Mutations in a nanobody designed against a DUF2187 domain-containing protein

The target was a DUF2187 domain-containing protein from Lactobacillaceae: MAQISVGDRVKCQKNGNTDYDFYAKVEKIYENSAFVTITHYDLRDDINVAELQYRAVIALKKMKPAKPTAGEAKQLQAVSAAMLAE

Starting nanobody (both chains numbered sequentially): QVQLVESGGGSVQAGGSLRLSCAASGSSISDYLMAWFRQAPGKGREGVAVINDTPQYSDAVKGRFTISQDNAKNTLYLQMNSLKPEDTAMYYCAAIHLLYVLSGGRLSLGLAYWGQGTQVTVSS

Predicted structure:
């Protein structure tokens, strides 16, 4: 069983409101679930995630600790730099 | 959904300083990529500063402006020093969701929430 704490980054299995798995940050933990803010998701879920306002309650058993890869951190830097050059 | 309200704009002489604030409600700013943009009359909107884990700045403001974020107060700041007439613009706060990792591994910016803007006018 993964130990999940508030502030952790997690990979969540899709639920009935999304078509694909997503990454999130844990905001509050309940007995068998957690309230999370969606941070990374498949673009094909763009409308679904917007309708959720980037928020979800996900069963703890459907999430596991996960961090963005080093490649994702580098991409964030590049996207941020491109935003500033325009 | 996050709601953003900018304040702290005004008129100042060249060389002066201003501190802009962006108060957020509805969501925590710690969950977003936070940024300042500006738009001068007759020009397109341009990025000024972005903060994630580390601040990044446009070349036009590097060394003069400082972006910072106070998660406890849910507020983003822009300290603007050594202001120049070319800094005259409407300044906008933005909260931006990161969108996705697809097969192929590309990160993209998602939906952005914008404030209404605060005017900064720098006279010589």
């Amino acid at each position: 069983m993964a130990q999940i704490s508030v502030g952790d980054r997690v990979k969540c299995q899709k639920n009935g409101n999304t078509d694909y798995d997503f990454y999130a940050k844990v905001e509050k933990i309940y007995e068998n679930s957690a309230f999370v803010t969606i941070t990374h998701y498949d673009l094909r879920d763009d409308i679904n995630v917007a309708e959720l306002q980037y928020r979800a309650v996900i069963a703890l058993k459907k999430m596991k600790p996960a961090k963005p890869t080093a490649g994702e951190a580098k991409q964030l830097q590049a996207v941020s730099a491109a935003m500033l050059a325009e | 959904q996050v709601q953003l309200v900018e304040s702290g704009g005004g008129s100042v002489q060249a060389g002066g300083s201003l501190r802009l604030s962006c108060a957020a409600s509805g969501s925590s700013i710690s969950d977003y990529l936070m940024a300042w943009f500006r738009q001068a009359p007759g020009k397109g909107r341009e990025g000024v500063a972005v903060i994630n884990d580390t601040p990044q700045y446009s070349d036009a403001v590097k060394g003069r402006f400082t972006i910072s974020q106070d998660n406890a107060k849910n507020t983003l700041y822009l300290q603007m020093n050594s202001l120049k007439p070319e800094d005259t613009a409407m300044y906008y706060c933005a909260a931006i969701h990161l969108l996705y990792v697809l097969s192929g591994g590309r990160l993209s910016l998602g939906l952005a929430y914008w404030g209404q803007g605060t005017q900064v006018t720098v006279s010589s």

All structures and changes in binding were predicted by computer, and none was measured in the laboratory.

Step 1 introduced N52K in CDR2 and V101I and L107M in CDR3 of the starting binder, whose contacts could not be reliably modelled. Carrying these mutations, the binder was predicted to bind better, and it became the current lead. Lys52 rested on target Leu76 and Ile101 on target Tyr41 and Leu43. Met107 lay along the target helix from Glu72 to Val79, with a backbone hydrogen bond to Gln75. Added nonpolar contact may have settled the pose.

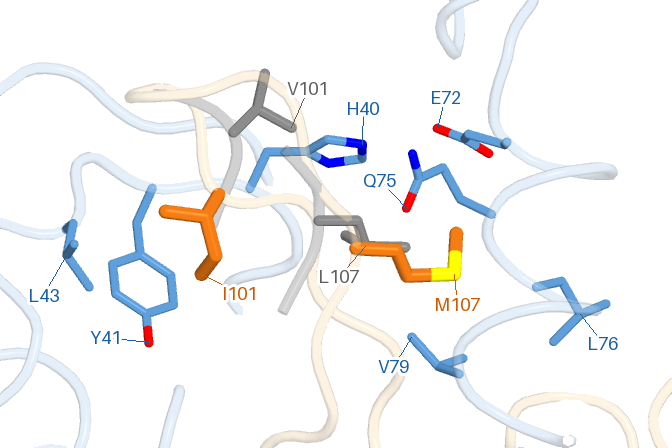
L107M and V101I near target Tyr41, Leu43, Gln75 and Leu76, with old side chains gray, new ones orange and target residues blue. Throughout, dashed lines are the polar contacts of just the one model drawn; some don't hold up in repeat predictions, and the text doesn't count them.

Step 2 combined V50S, L102Y and S108D. Val50 had touched target Ser80 and Leu84, while Ser108 had no stable partner. Leu102 had contacted target Tyr23, His40 and Tyr41, pairing backbones with Tyr41. The variant's affinity was estimated to be lower than that of the current lead, which was kept. Its placement was uncertain, though serine would plausibly cover Leu84 less well than valine.

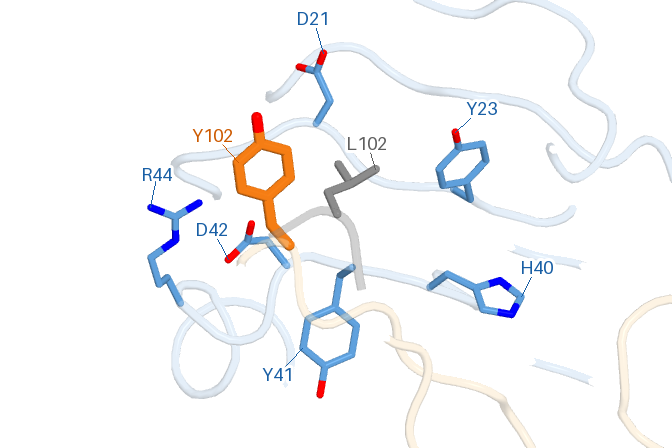
L102Y near target Tyr23, His40 and Tyr41.

Step 3 tested Y57F, M107V and L111I, where Tyr57 had grazed target Leu84, Met107 had lined the helix and Leu111 had touched target Gln53 and Tyr54. Basically, the mutations left predicted binding about level, and they were not retained. Phe57 still grazed Leu84, Val107 kept Gln75 and Val79 without the hydrogen bond, and Ile111 kept Tyr54. These positions seemed to tolerate other nonpolar residues.

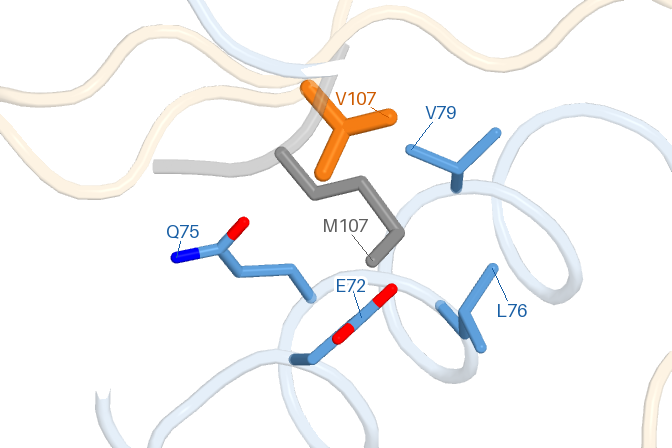
M107V beside target Glu72, Gln75, Leu76 and Val79.

Step 4 made H97Q and S103W in CDR3, where His97 had rested on target Tyr54 and Ser103 had brushed target Leu43. With both in place, the binder was predicted to bind about as before, so the current lead stood. Gln97 only skimmed target Thr37 and Tyr54, and Trp103 only skimmed Asp42 and Leu43, suggesting that its large ring found little to cover.

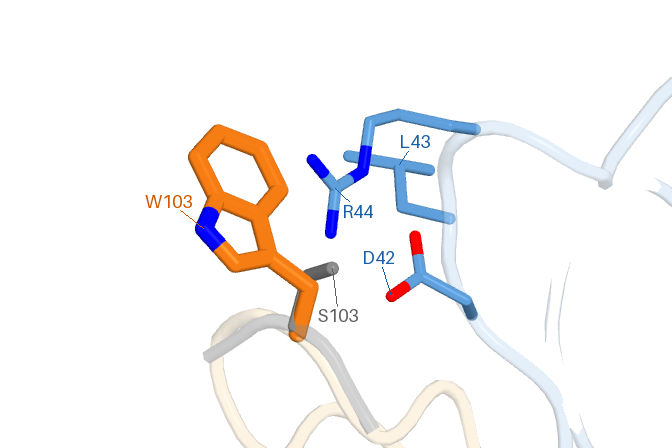
S103W near target Asp42, Leu43 and Arg44.

Step 5 paired H97F with L99V. His97 had contacted target Tyr54, and Leu99 both Tyr41 and Tyr54. Carrying the pair, the binder was greatly improved in predicted binding and became the current lead. Phe97 covered target Thr37 and Tyr54, and Val99 retained both tyrosines, although binder Leu98 and Leu109 lost helix contacts. A nonpolar ring and a compact neighbour probably fitted this aromatic patch better, but their contributions were not separated.

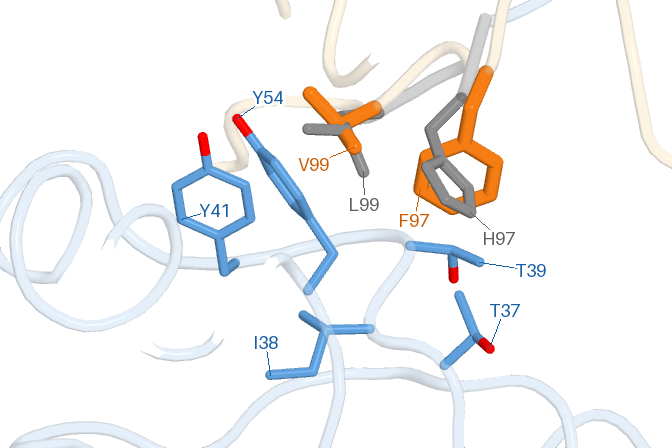
H97F and L99V near target Thr37, Tyr41 and Tyr54.

Step 6 applied Y100G, L102F and G105I. Tyr100 had formed backbone hydrogen bonds with target Thr39 and Tyr41 and touched His40, Glu72 and Gln75. Leu102 had adjoined target Tyr23, His40 and Tyr41, and Gly105 had grazed Gln75. The variant's affinity was estimated to be far below that of the current lead, and it was dropped. No reliable complex emerged. Glycine may have loosened the paired backbone while removing a ring that bridged strand and helix.

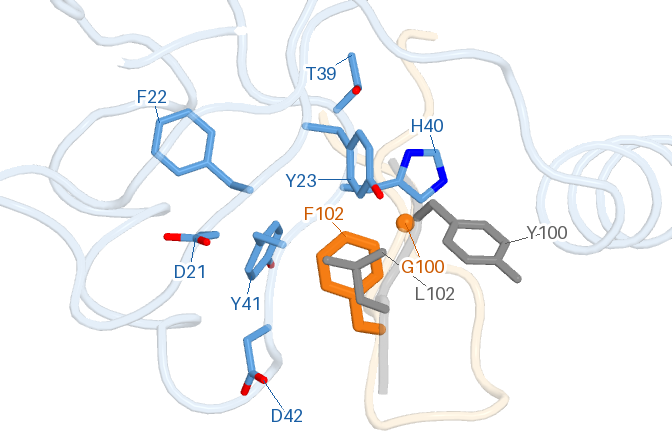
Y100G and L102F near target Tyr23, Thr39, His40 and Tyr41.

Step 7 introduced Q56M and S103T. Gln56, in CDR2, had lightly touched target Gln77, Ser80, Ala81 and Leu84, and Ser103 had skimmed target Asp42 and Leu43. Basically, the pair pushed predicted binding upward and was carried forward. Met56 settled against Ser80 and Ala81, while Thr103 touched Leu43 and hydrogen-bonded to its backbone and to Asp42. Both apparently turned glancing contacts into firmer ones.

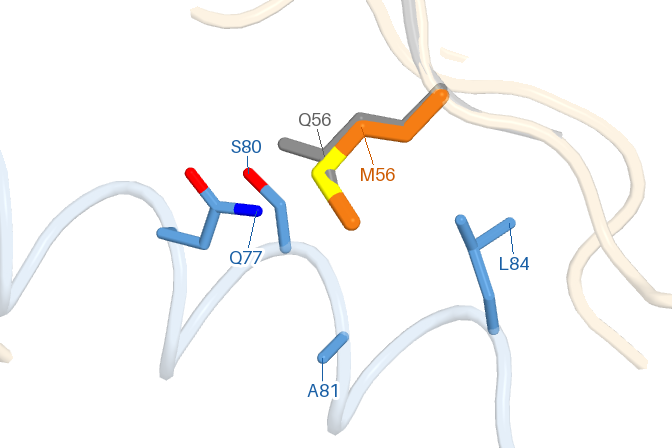
Q56M beside target Gln77, Ser80, Ala81 and Leu84.

Step 8 made G104L and G110A, replacing a glycine without a consistent partner and one that brushed target Tyr54. Once these were in place, the binder was predicted to bind more tightly, and it became the current lead. Leu104 covered target Leu43 and Ala110 met Tyr54, while nearby contacts rearranged. The side chains probably buried more nonpolar surface and may have stiffened CDR3.

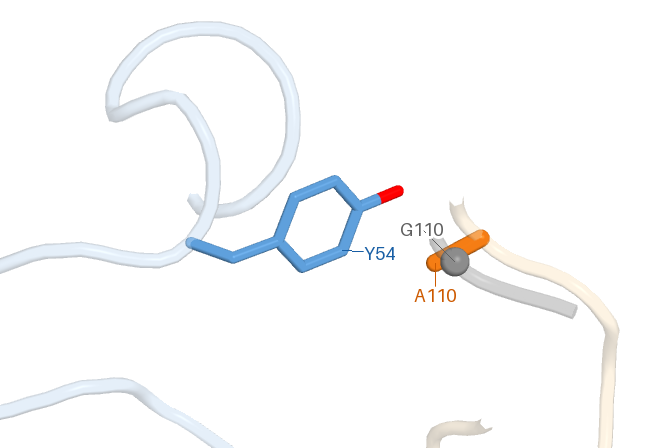
G110A beside target Tyr54.

Step 9 combined V99E, I101V and M107L. Val99 had contacted target Tyr41 and Tyr54, Ile101 target Tyr41 and Leu43, and Met107 target Gln75 and Leu76. Carrying these, the binder was severely impaired in predicted binding and was set aside. It could not be placed with confidence. Burying a charge beside the tyrosines was a plausible cost, though two mutations from step 1 were also undone.

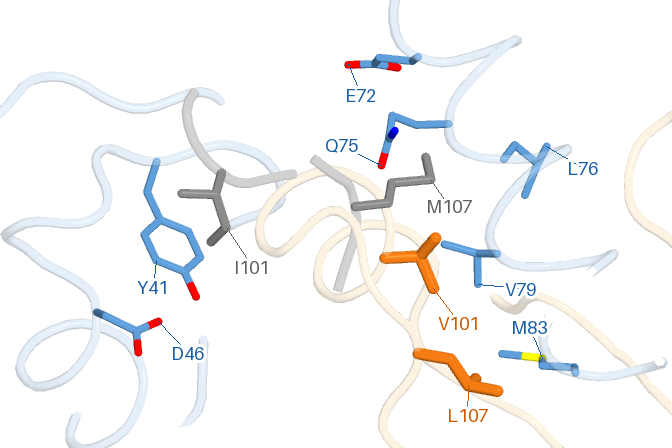
M107L and I101V, laid onto the earlier design's pose, near target Tyr41, Gln75 and Leu76.

Step 10 tested V99Q and L102T, at the valine against the two target tyrosines and the leuc­ine beside target Tyr23, His40 and Tyr41. The variant's affinity was estimated to be much lower, and the current lead remained. Gln99 added a hydrogen bond to the backbone of target Ile38, and Thr102 added one to that of Tyr41 but lost Tyr23. New hydrogen bonds apparently did not repay the loss of nonpolar side chains.

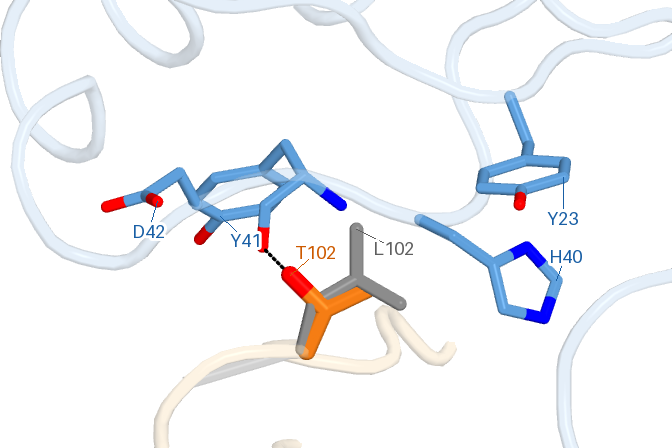
L102T near target Tyr23, His40 and Tyr41.

Step 11 made K52G, V99L and I101V. Lys52 had rested on target Leu76, Val99 on Tyr41 and Tyr54, and Ile101 on Tyr41 and Leu43. Basically, the set pushed predicted binding sharply downward and was discarded. Gly52 hardly reached Leu76, whereas Leu99 and Val101 kept their partners and Leu99 added target Thr39. Lost cover on Leu76 may have mattered, but the contacts did not fully explain the drop.

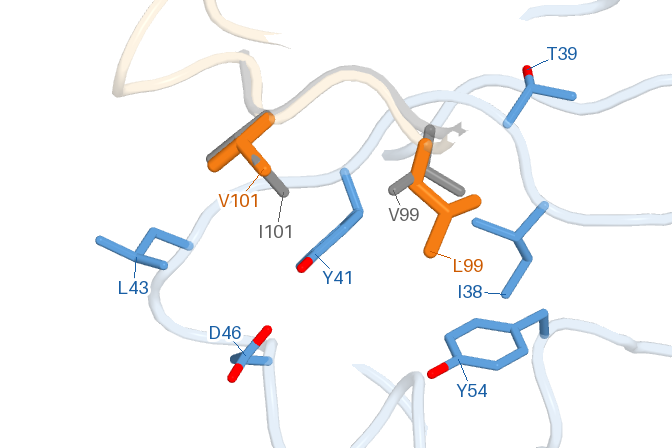
V99L and I101V near target Thr39, Tyr41, Leu43 and Tyr54.

Step 12 introduced V99S, L102W and L104S, altering the CDR3 residues that covered target Tyr41 and Tyr54, Tyr23 and His40, and Leu43, respectively. With these substitutions, the binder was predicted to bind far more loosely, and the current lead was kept. Ser99 hydrogen-bonded to the target backbone at Ile38 and Thr39, but Trp102 lost His40, Ser104 scarcely reached Leu43 and binder Phe97 left Tyr54. Again, polar bonds seemed a poor exchange for nonpolar fit.

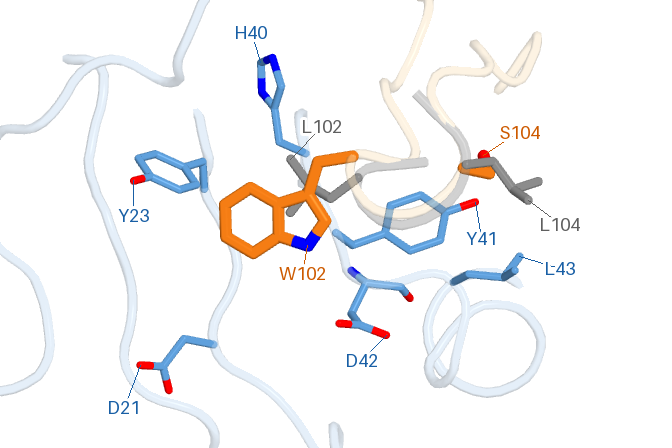
L102W and L104S near target Tyr23, His40, Tyr41 and Leu43.

Step 13 paired L33E with T103L. Leu33, in CDR1, had touched target Met83, while Thr103 had contacted target Asp42 and hydrogen-bonded to the Leu43 backbone. Carrying both, the binder was greatly impaired in predicted binding and was not pursued. No dependable pose was found. Glutamate would suit a methionine surface poorly, and leucine lacks threonine's hydroxyl.

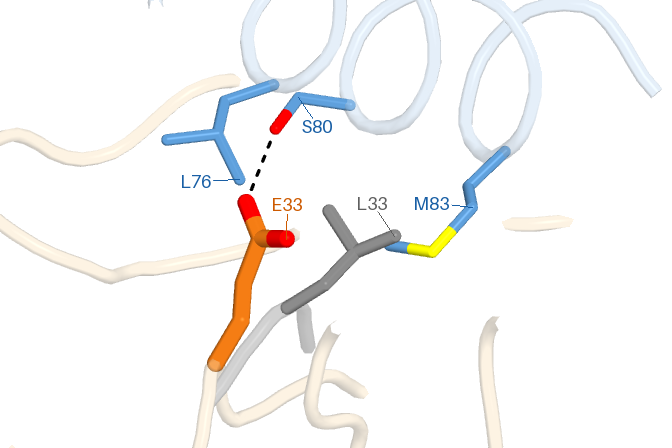
L33E near target Leu76, Ser80 and Met83.

Step 14 applied L102F, S108P and A110G. Leu102 had held its site on target Tyr23, His40 and Tyr41, Ser108 had no steady partner, and Ala110 had touched target Tyr54. The variant's affinity was estimated to be far below that of the current lead, which stayed. Phe102 shifted to His40 and Glu72, losing its backbone bond to Tyr41, and binder Tyr100 lost its bond to Thr39. Pro108 and Gly110 made no lasting contact. The strand pairing appeared to have slipped.

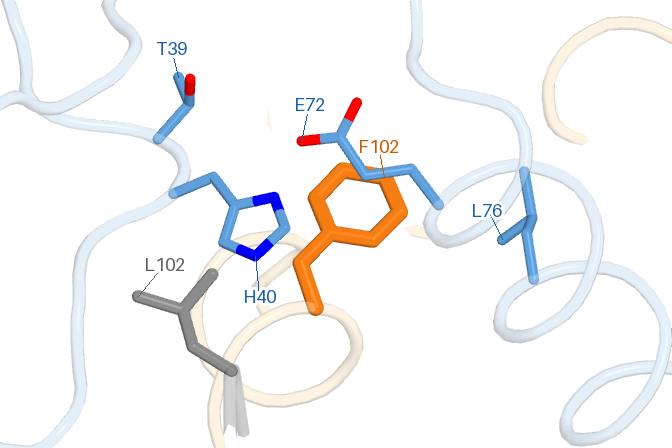
L102F near target Thr39, His40 and Glu72, with the old binder laid onto the new pose.

Step 15 tested K52H and L102Y, where Lys52 had contacted target Leu76 and Leu102 target Tyr23, His40 and Tyr41. Basically, the pair moved predicted binding downward and was left behind. His52 kept Leu76, while Tyr102 stayed paired with Tyr41 but lost Tyr23 and His40. An aromatic ring probably fitted this site less well than leucine.

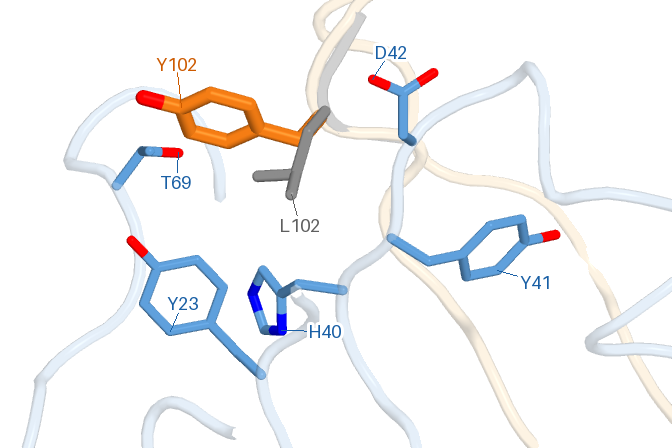
L102Y beside target Tyr23, His40 and Tyr41.

Step 16 combined V99I, T103R and G105E. Val99 had rested on target Tyr41 and Tyr54, Thr103 had engaged Asp42 and Leu43, and Gly105 had brushed Gln75. Once these were made, the binder was predicted to bind much more loosely, leaving the current lead unchanged. Ile99 added target Thr39, and Glu105 still only brushed Gln75. Arg103 lost the hydrogen bond to Leu43 and approached target Arg44, so charge repulsion may have contributed.

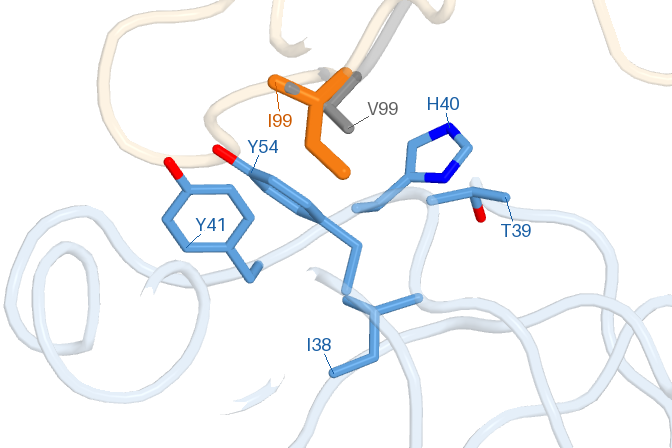
V99I near target Thr39, Tyr41 and Tyr54.

Step 17 introduced D31S, S108I and L109P. Asp31, in CDR1, had formed a salt bridge with target Lys25 but lay close to the like-charged Glu27. Ser108 had no regular partner, and Leu109 had grazed target Met83. Carrying these, the binder was improved in predicted binding and became the current lead. Ser31 hydrogen-bonded to Lys25, Pro109 lay against Met83 and Ile108 remained unengaged. Relief of repulsion and a more rigid loop were both possible reasons.

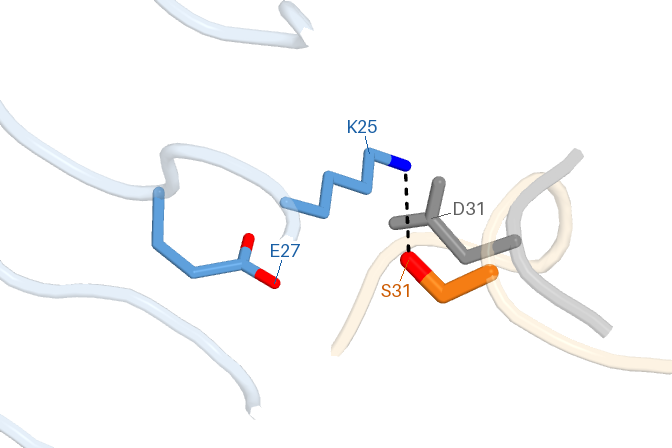
D31S beside target Lys25 and Glu27.

Step 18 made L33Q, M56R and I101D. Leu33 had touched target Met83, Met56 target Ser80, Ala81 and Leu84, and Ile101 target Tyr41 and Leu43. The variant's affinity was estimated to be far lower than that of the current lead, and it was dropped. Its binding mode was unresolved, but each mutation put a polar or charged group where a nonpolar one had met the target.

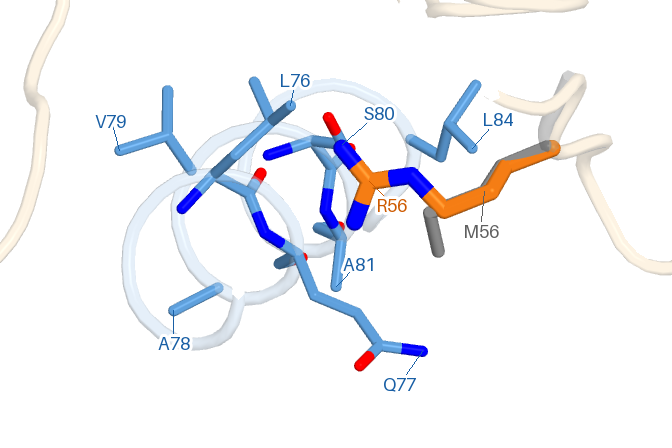
M56R, laid onto the earlier design's pose, near target Ser80, Ala81 and Leu84.

The best design overall came from step 17 and retained the mutations of steps 1, 5, 7, 8 and 17. It had a confidently modelled interface and was predicted to bind far better than the starting nanobody.

Final sequence: QVQLVESGGGSVQAGGSLRLSCAASGSSISSYLMAWFRQAPGKGREGVAVIKDTPMYSDAVKGRFTISQDNAKNTLYLQMNSLKPEDTAMYYCAAIFLVYILTLGRMIPALAYWGQGTQVTVSS

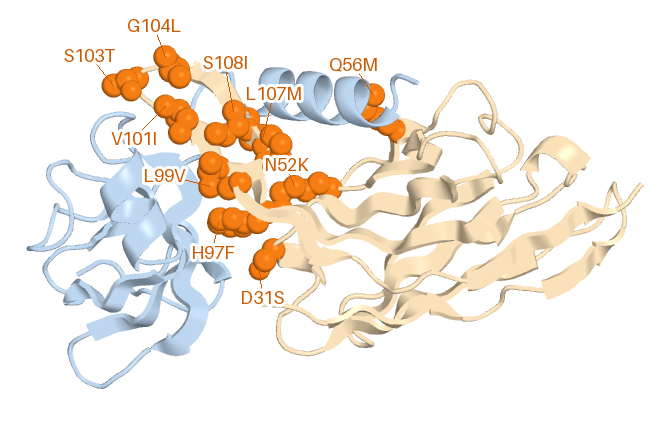
The final complex, with the target pale blue, the binder pale orange and side chains that differ from the start as orange spheres.

The predictions favored a CDR3 that paired its backbone with target Thr39 and Tyr41 through binder Tyr100 and Leu102. Around that pairing, they favored closely fitted nonpolar side chains: Phe97, Val99, Ala110 and Leu111 against target Tyr54, and Ile101 and Leu104 against target Leu43. The target helix from Leu76 to Leu84 was best served by the largely nonpolar contacts of binder Leu33, Val50, Lys52, Met56, Met107 and Pro109. Small hydroxyl-bearing residues suited the polar edges, with binder Ser31 at target Lys25 and Thr103 at target Asp42 and the Leu43 backbone.

Every variant that replaced binder Val99 or Leu102 was predicted to bind worse, even with similar side chains. The predictions also disfavored polar or charged residues on the nonpolar patches, glycine at established contacts and like charges near target Glu27 or Arg44. Because mutations were always tested together, these preferences for individual positions remained inferences.